# Shaping a nanobody's interface with Rof

The target is Rof, a transcriptional antiterminator from a Gammaproteobacteria bacterium; the sequence used here may be one domain of it. The site combines a helix near the N-terminus, neighbouring strands and a loop leading into the C-terminal tail.

Target sequence: MGSEYESIDCSTYSEYELAIIWRQRLRLRWRDEDDLDHLEIVRPMDLETLRGEEFLIAQTASKERLRVRLDHILQAITLPEEAPENHSERHQ

The binder is a 116-residue nanobody (VHH) that starts as: EVKLVESGGGLVQPGGSLRLSCAASGSPNIPNTMGWYRQTPGKQRDLVADITIEGLITYGDSVKGRFTISRDNTKNTVYLQMNSLKPEDTAVYYCYGQLSLLASYWGQGTQVTVSS

The two are predicted to dock like this:
């Protein structure tokens, strides 16, 4: 059971798609195949499906490419671009 | 829809302590992740700490061992205990809450100044 893929929510999958389109920087925490945790700031590049498993393709700040199975992602946080717009008007 | 209300910032001497609080309100949904980022003058915004509703904690490297994040899910409030403060901790500290990957909310920011 350890490595069997579990689909993520469709809404979460769609959010990854949008993050790719917007080139949103993410702080990504995931567990690799050796059960080691990683924490990186990445740019999501693509989503791939292979044999029913879904992967995020992303690039690190050092330009390394990562391929992470979606169900191995422990946390993904969109990063702010600059000072927060928390007082933005409702049409924004 | 989520509103974040921060408190606890201020001026403190090196070696001192401060405790920040941030309460989330205005939505029936509890943010999955809450935490703090900070921005120093002329620099990018850096992670300070965050914590998920299940208790998964992440600290920025520069604050490990000195800062402690905790969360009270019954009050939708996150706390940041800052000990052994240094001048380089001077920044605007922003509370952060995330309902989902693209549904993120930020507080107004509170100034922390560590000055000898």
């Amino acid at each position: 059971m350890g490595s069997e893929y579990e689909s993520i929510d469709c809404s979460t999958y769609s959010e990854y798609e949008l993050a790719i389109i917007w080139r949103q920087r993410l702080r990504l925490r995931w567990r690799d195949e050796d059960d080691l945790d990683h924490l990186e700031i990445v740019r999501p590049m693509d989503l791939e499906t292979l044999r029913g498993e879904e992967f995020l393709i992303a690039q690190t700040a050092s330009k390394e490419r990562l391929r992470v199975r979606l169900d191995h992602i422990l946390q993904a946080i969109t990063l702010p671009e600059e000072a927060p717009e928390n007082h933005s008007e409702r049409h924004q | 829809e989520v509103k974040l209300v921060e408190s606890g910032g201020g001026l403190v001497q090196p070696g001192g302590s401060l405790r920040l609080s941030c309460a989330a309100s205005g939505s029936p949904n509890i943010p999955n992740t809450m935490g703090w980022y900070r921005q120093t003058p002329g620099k990018q915004r850096d992670l300070v700490a965050d914590i998920t509703i299940e208790g998964l904690i992440t600290y920025g490297d520069s604050v490990k061992g000195r800062f402690t994040i905790s969360r009270d899910n019954t009050k939708n409030t996150v706390y940041l205990q800052m000990n052994s403060l240094k001048p380089e901790d001077t920044a605007v500290y922003y509370c952060y809450g995330q309902l989902s990957l693209l549904a993120s909310y930020w507080g107004q920011g509170t100034q922390v100044t560590v000055s000898s």

All structures and binding outcomes here come from computation, not from measurement. Residues are numbered sequentially along each chain, with no antibody numbering scheme. Each trial changes the current lead, meaning the best design so far, and its changes carry forward only if the prediction improves. Changes are always in the binder, and target residues are marked as Rof's.

## CDR2 and the neighbouring loops

Q: Is complex formation with Rof favoured or disfavoured by I57T, in CDR2?

A: Neither; predicted binding is about the same. Position 57 hydrogen-bonds to Rof's R29 through its backbone, and threonine does so too, which probably explains why the side chain matters little. The starting design remains the current lead.

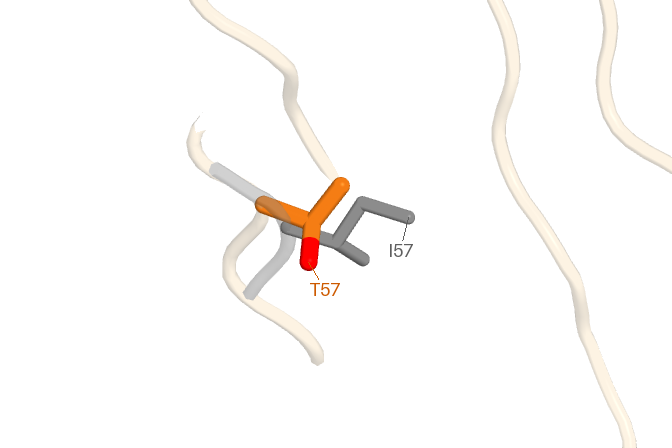
Close-up of I57T, with the old side chain gray and the new one orange; target residues are blue in close-ups, though none is near enough to draw here. Here and below, any dashes link polar atoms that lie close in one sampled model; the text goes by what most predictions agree on, which may be fewer bonds.

Q: How does D50Y/L101Y fare against Rof compared with the current lead?

A: It fares far worse in the prediction. In the current lead, CDR2's D50 forms a salt bridge with Rof's R27 and a hydrogen bond to Rof's Q75. CDR3's L101 nestles against Rof's E15, Y16, A76 and T78. The variant cannot be placed reliably on the target. Lost charge or added bulk could be responsible, but the two changes cannot be judged separately.

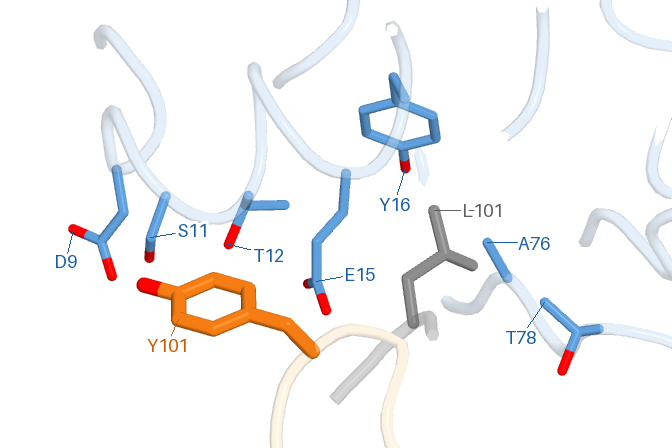
L101Y, laid onto the earlier design's pose, with Rof's E15, Y16, A76 and T78.

Q: Is T33D/D50N bad news for binding?

A: Yes, predicted binding suffers, and the binder's placement becomes uncertain. CDR1's T33 rests against Rof's I77, a hydrophobic neighbour that may suit aspartate poorly. Asparagine at 50 keeps aspartate's shape but lacks the charge that pairs with Rof's R27. Either change could account for the loss.

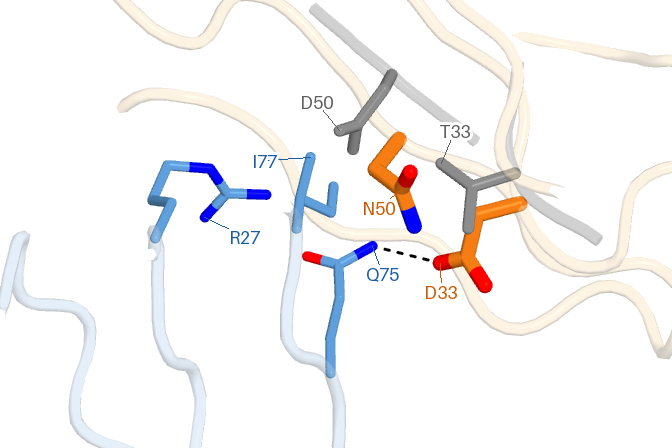
T33D/D50N with Rof's R27, Q75 and I77.

Q: Does D50L on its own favour or disfavour complex formation?

A: It strongly disfavours it in the model, leaving no dependable pose. Leucine can make neither the salt bridge to Rof's R27 nor the hydrogen bond to Rof's Q75. This single change suggests that the charged, polar patch needs a matching partner.

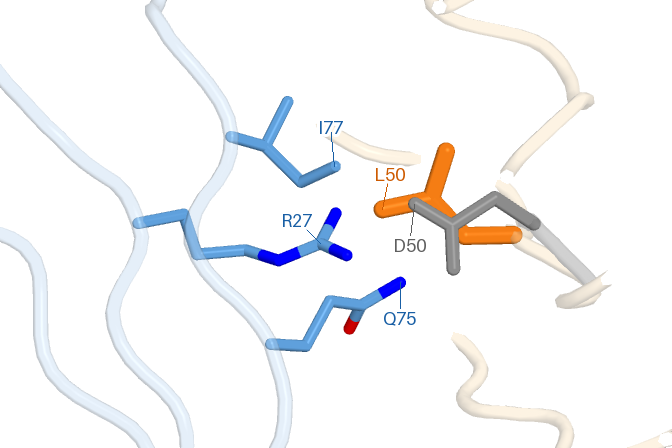
D50L, laid onto the earlier design's pose, with Rof's R27, Q75 and I77.

Q: How does L56I, also in CDR2, compare with the current lead?

A: It is predicted to fare about equally. L56 lies against Rof's R29, whereas isoleucine, which branches closer to the backbone, only grazes it. That packing seems to contribute little, and leucine stays.

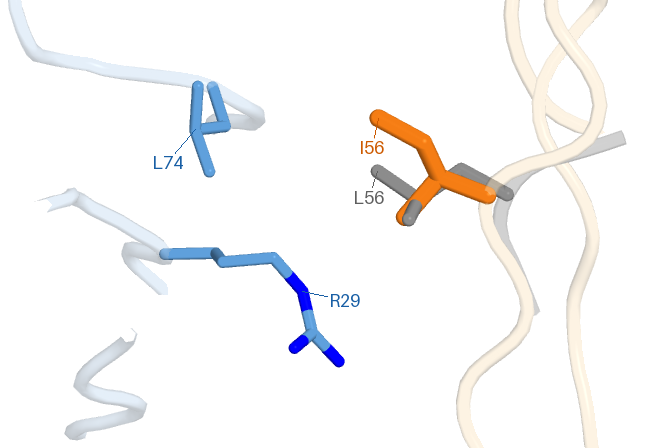
L56I with Rof's R29 and L74.

## CDR3 and the helix and strands of Rof

Q: Is L102V good or bad news for binding?

A: Bad news: computed binding weakens. L102 hydrogen-bonds through its backbone to Rof's E15, and leans on E15 and L18 in Rof's helix. The shorter valine may not reach that surface, although its pose is too uncertain to confirm this.

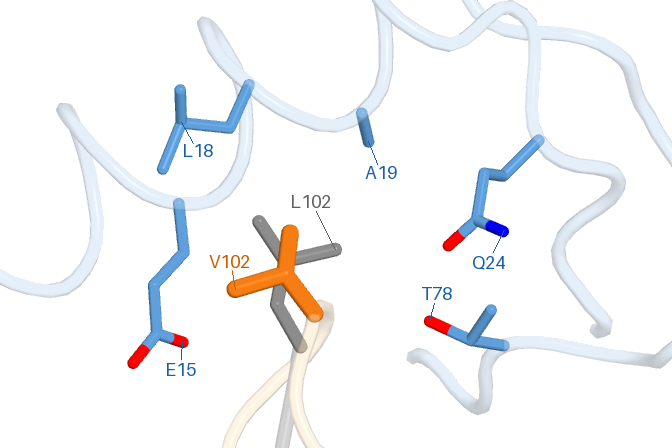
L102V with Rof's E15, L18 and A19.

Q: Is complex formation favoured or disfavoured by S104G?

A: Neither; modelled formation is essentially unaffected. Serine's hydrogen bond to Rof's T78 disappears, and glycine makes no lasting contact in its place. The bond appears dispensable, but with nothing gained, the change is not kept.

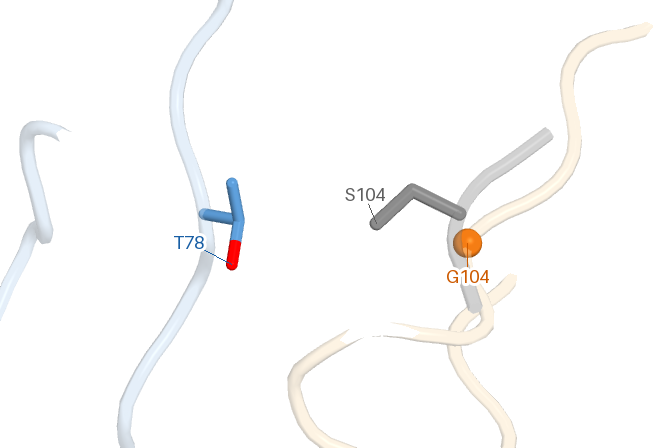
S104G with Rof's T78.

Q: How does the S100R/L101I variant fare against Rof?

A: It fares better in the prediction and becomes the current lead. Where S100 offers a hydrogen bond to Rof's E15, arginine lies along that glutamate and forms a salt bridge. I101 retains leucine's backbone bonds to Rof's E15 and T78 and its packing against Rof's E15, Y16 and A76, though not against T78. Elsewhere, the binder's Y96 takes over from its Y37 in hydrogen-bonding to Rof's R27. The new charge pair is a plausible cause of the gain, but neither change is tested alone.

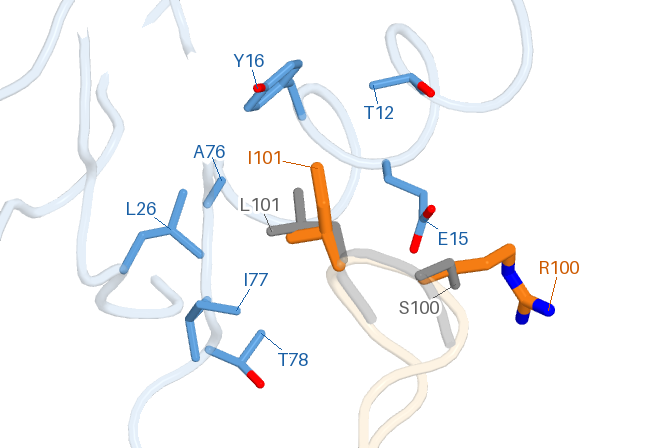
S100R/L101I with Rof's E15, Y16, A76 and T78.

Q: Is Q98Y bad news for binding?

A: Yes, predicted binding suffers badly. Q98 sits against Rof's I77, as does the binder's Y96, and the variant has no trustworthy pose. One possible reading is that a second large ring cannot fit this stretch of strand with Y96 already there.

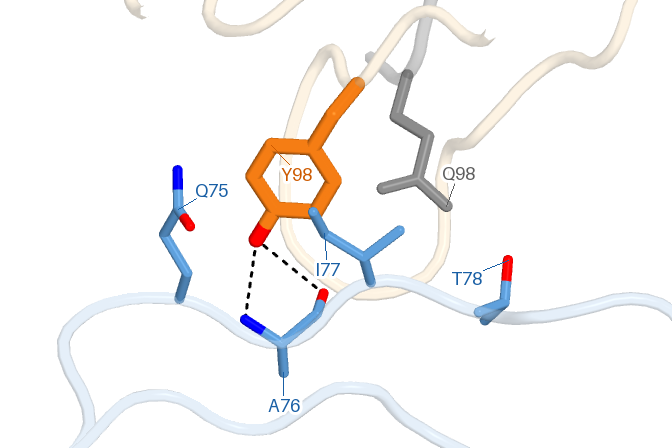
Q98Y with Rof's Q75, A76, I77 and T78.

Q: Does D50W/S104F favour or disfavour the complex?

A: It is predicted to disfavour it heavily, and no clear binding arrangement emerges. Tryptophan removes D50's salt bridge with Rof's R27, while phenylalanine replaces a serine that now only brushes Rof's T78. Given the result for D50L, position 50 is the likelier culprit, so this says little about a ring at 104.

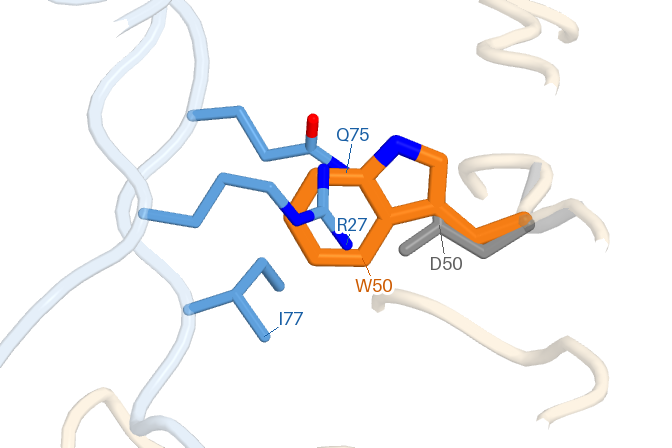
D50W, laid onto the earlier design's pose, with Rof's R27, Q75 and I77.

Q: How does S104Q fare compared with the current lead?

A: It fares better in the model, and joins R100 and I101 in the current lead. Glutamine packs against Rof's T78 and hydrogen-bonds to its backbone, probably because it spans a gap that serine hardly crosses. The binder's Q98 also gains a bond to that backbone, while L102 loses its packing against Rof's E15.

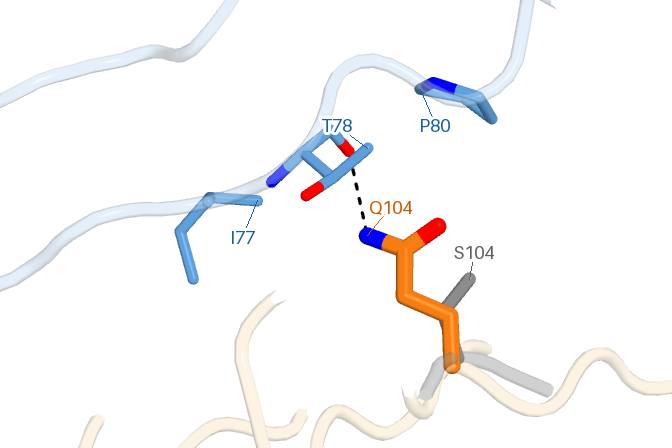
S104Q with Rof's I77, T78 and P80.

## The binder face across Rof's strands

Q: Is T58S, in CDR2, good or bad news for binding?

A: Bad news: binding is expected to fall. Both residues hydrogen-bond to Rof's R29, so the direct contact does not explain the result. Elsewhere, the binder's T33 loses a hydrogen bond to Rof's Q75, but other contacts appear. Threonine's extra methyl group may help hold the local shape.

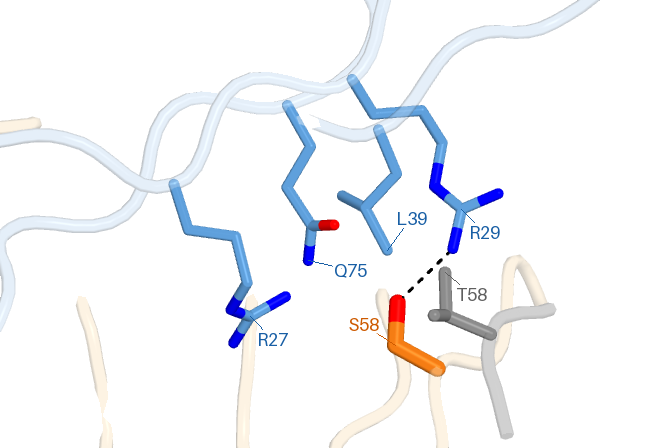
T58S with Rof's R27, R29, L39 and Q75.

Q: Is complex formation favoured or disfavoured by T33S, in CDR1?

A: Neither, according to the prediction. Serine keeps the hydrogen bond to Rof's Q75 but gives up threonine's packing against Rof's I77. Gains elsewhere, including a bond from D50 to Rof's Q75, may compensate. The current lead keeps T33.

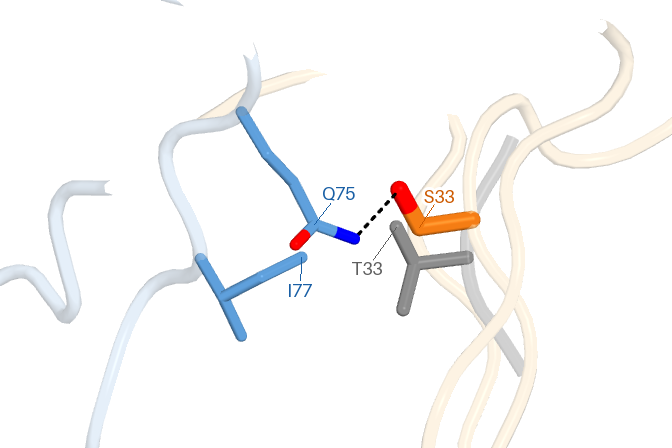
T33S with Rof's Q75 and I77.

Q: How does Y96L, at the base of CDR3, fare against Rof?

A: It fares about equally in the model and is not adopted. Leucine still touches Rof's I77 but cannot make tyrosine's hydrogen bond to Rof's R27. The binder's Q98 loses contacts with Rof's I77 and T78, while its Q44 gains one with Rof's E82 and its D50 with Rof's Q75. The exchanges appear to balance.

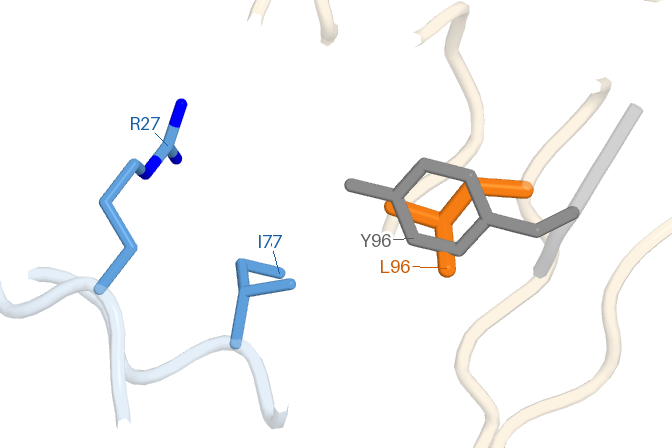
Y96L with Rof's R27 and I77.

Q: Is the pair Y96L/Q98Y bad news for binding?

A: No, very good news: predicted binding rises sharply, and both changes enter the current lead. Y98 covers Rof's I77 and T78, keeping glutamine's hydrogen bond to the backbone of T78, though not the one to Rof's A76. L96 leaves Rof's R27 and I77 and just skims Rof's P80. The pose shifts, bringing T58 against Rof's R27 and R100 against Rof's S11, while Q104 loses its hold on Rof's T78.

Alone, Y96L is neutral, and Q98Y is very harmful in an earlier lead that still has S104. The likely lesson is that a smaller residue at 96 makes room for a ring at 98, so these neighbours are best judged together.

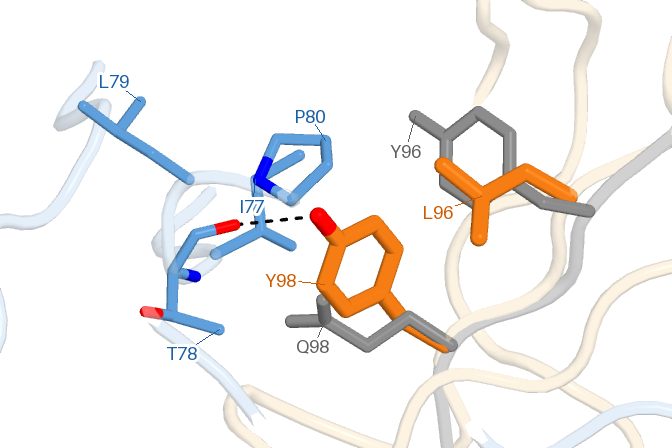
Y96L/Q98Y, with the old binder laid onto the new pose, beside Rof's I77, T78, L79 and P80.

## CDR3 and Rof's C-terminal stretch

Q: Does Y105G favour or disfavour complex formation?

A: It strongly disfavours it in the prediction, and the binder adopts a different pose. Neither tyrosine nor glycine here touches Rof consistently, so contacts offer no explanation. Y105 may support the shape of CDR3, which a flexible glycine could loosen.

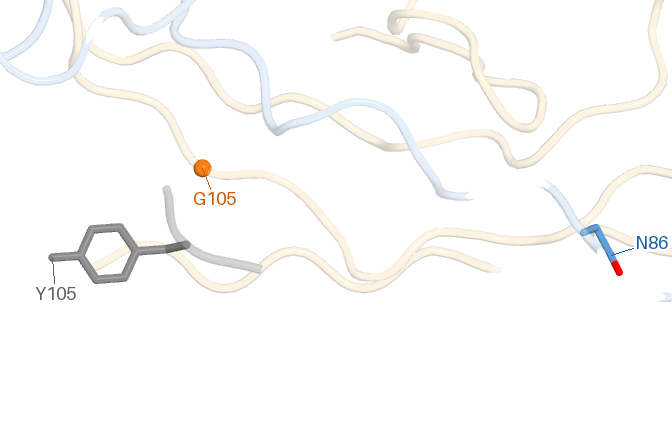
Y105G with Rof's N86.

Q: How does Y98S/L102G compare with the current lead?

A: It is predicted to fare far worse. Serine at 98 scarcely reaches Rof's I77 and loses the packing and hydrogen bond with Rof's T78. Glycine at 102 keeps the backbone bond to Rof's E15 but sheds leucine's packing against Rof's E15, L18 and T78. The pose also moves, parting T58 from Rof's R27. Lost side-chain surface probably drives the decline, though each change's share is unknown.

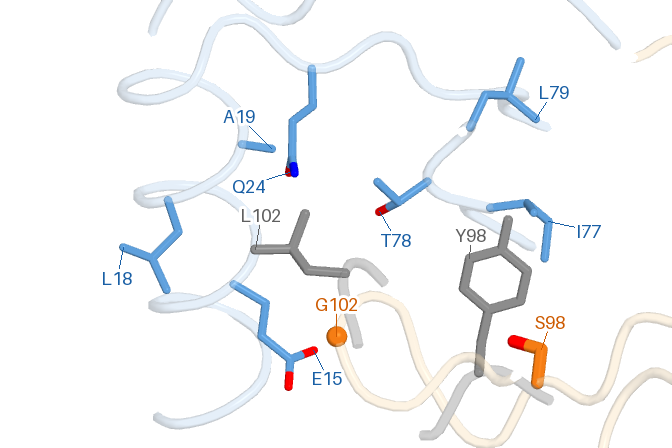
Y98S/L102G with Rof's E15, L18, I77 and T78.

Q: Is Q104Y good or bad news for binding?

A: Good news: computed binding rises, and the change is kept. In the current lead, Q104 makes only glancing contact with Rof's T78, L79, P80 and A83. Tyrosine settles against Rof's T78 and P80 and hydrogen-bonds to the backbone of Rof's E81, as the framework residue W106 now does too. A broad ring with a polar tip seems well suited to a loop offering both a proline and available backbone groups.

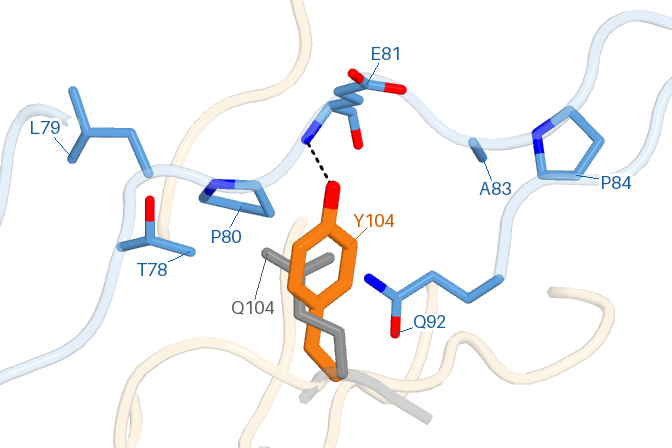
Q104Y with Rof's T78, L79, P80, E81 and A83.

## The whole interface

The best design carries Y96L/Q98Y/S100R/L101I/S104Y, all in CDR3. It is predicted to bind far better than the start, and its interface is modelled with confidence.

Final sequence: EVKLVESGGGLVQPGGSLRLSCAASGSPNIPNTMGWYRQTPGKQRDLVADITIEGLITYGDSVKGRFTISRDNTKNTVYLQMNSLKPEDTAVYYCLGYLRILAYYWGQGTQVTVSS

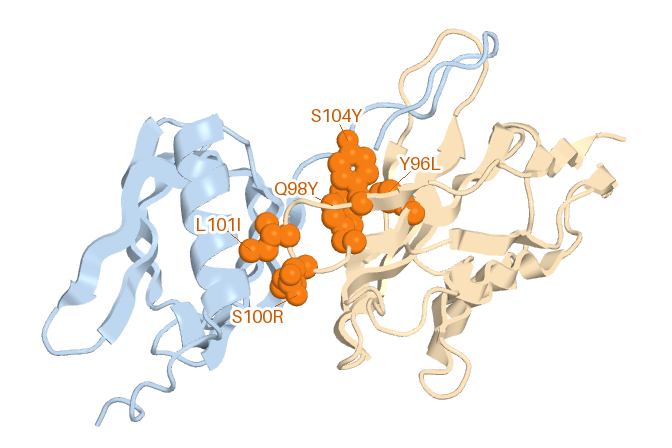
The final complex, with Rof pale blue, the binder pale orange and the side chains that differ from the start as orange spheres.

The predictions favour a binder that meets two of Rof's charges with opposite ones: D50 against Rof's R27, and R100 against Rof's E15. Along Rof's helix they favour sizeable aliphatic residues, with I101 against Rof's Y16 and nearby A76, and L102 against Rof's L18, A19 and W22. Both also bond through their backbones to Rof's E15. The evidence for R100 and I101 applies only to the pair.

Along Rof's I77 to E81, the predictions favour tyrosines that both pack and hydrogen-bond to the target's backbone: Y98, accompanied by the smaller L96, and Y104. They also favour keeping T58 beside Rof's R27 and R29, while positions 33, 56 and 57 tolerate the modest swaps T33S, L56I and I57T.

The changes to avoid, on these predictions, are replacing D50 with an uncharged residue, shortening L102, placing tyrosine at 98 while Y96 remains, and reducing Y105 to glycine, even though it makes no lasting contact with Rof.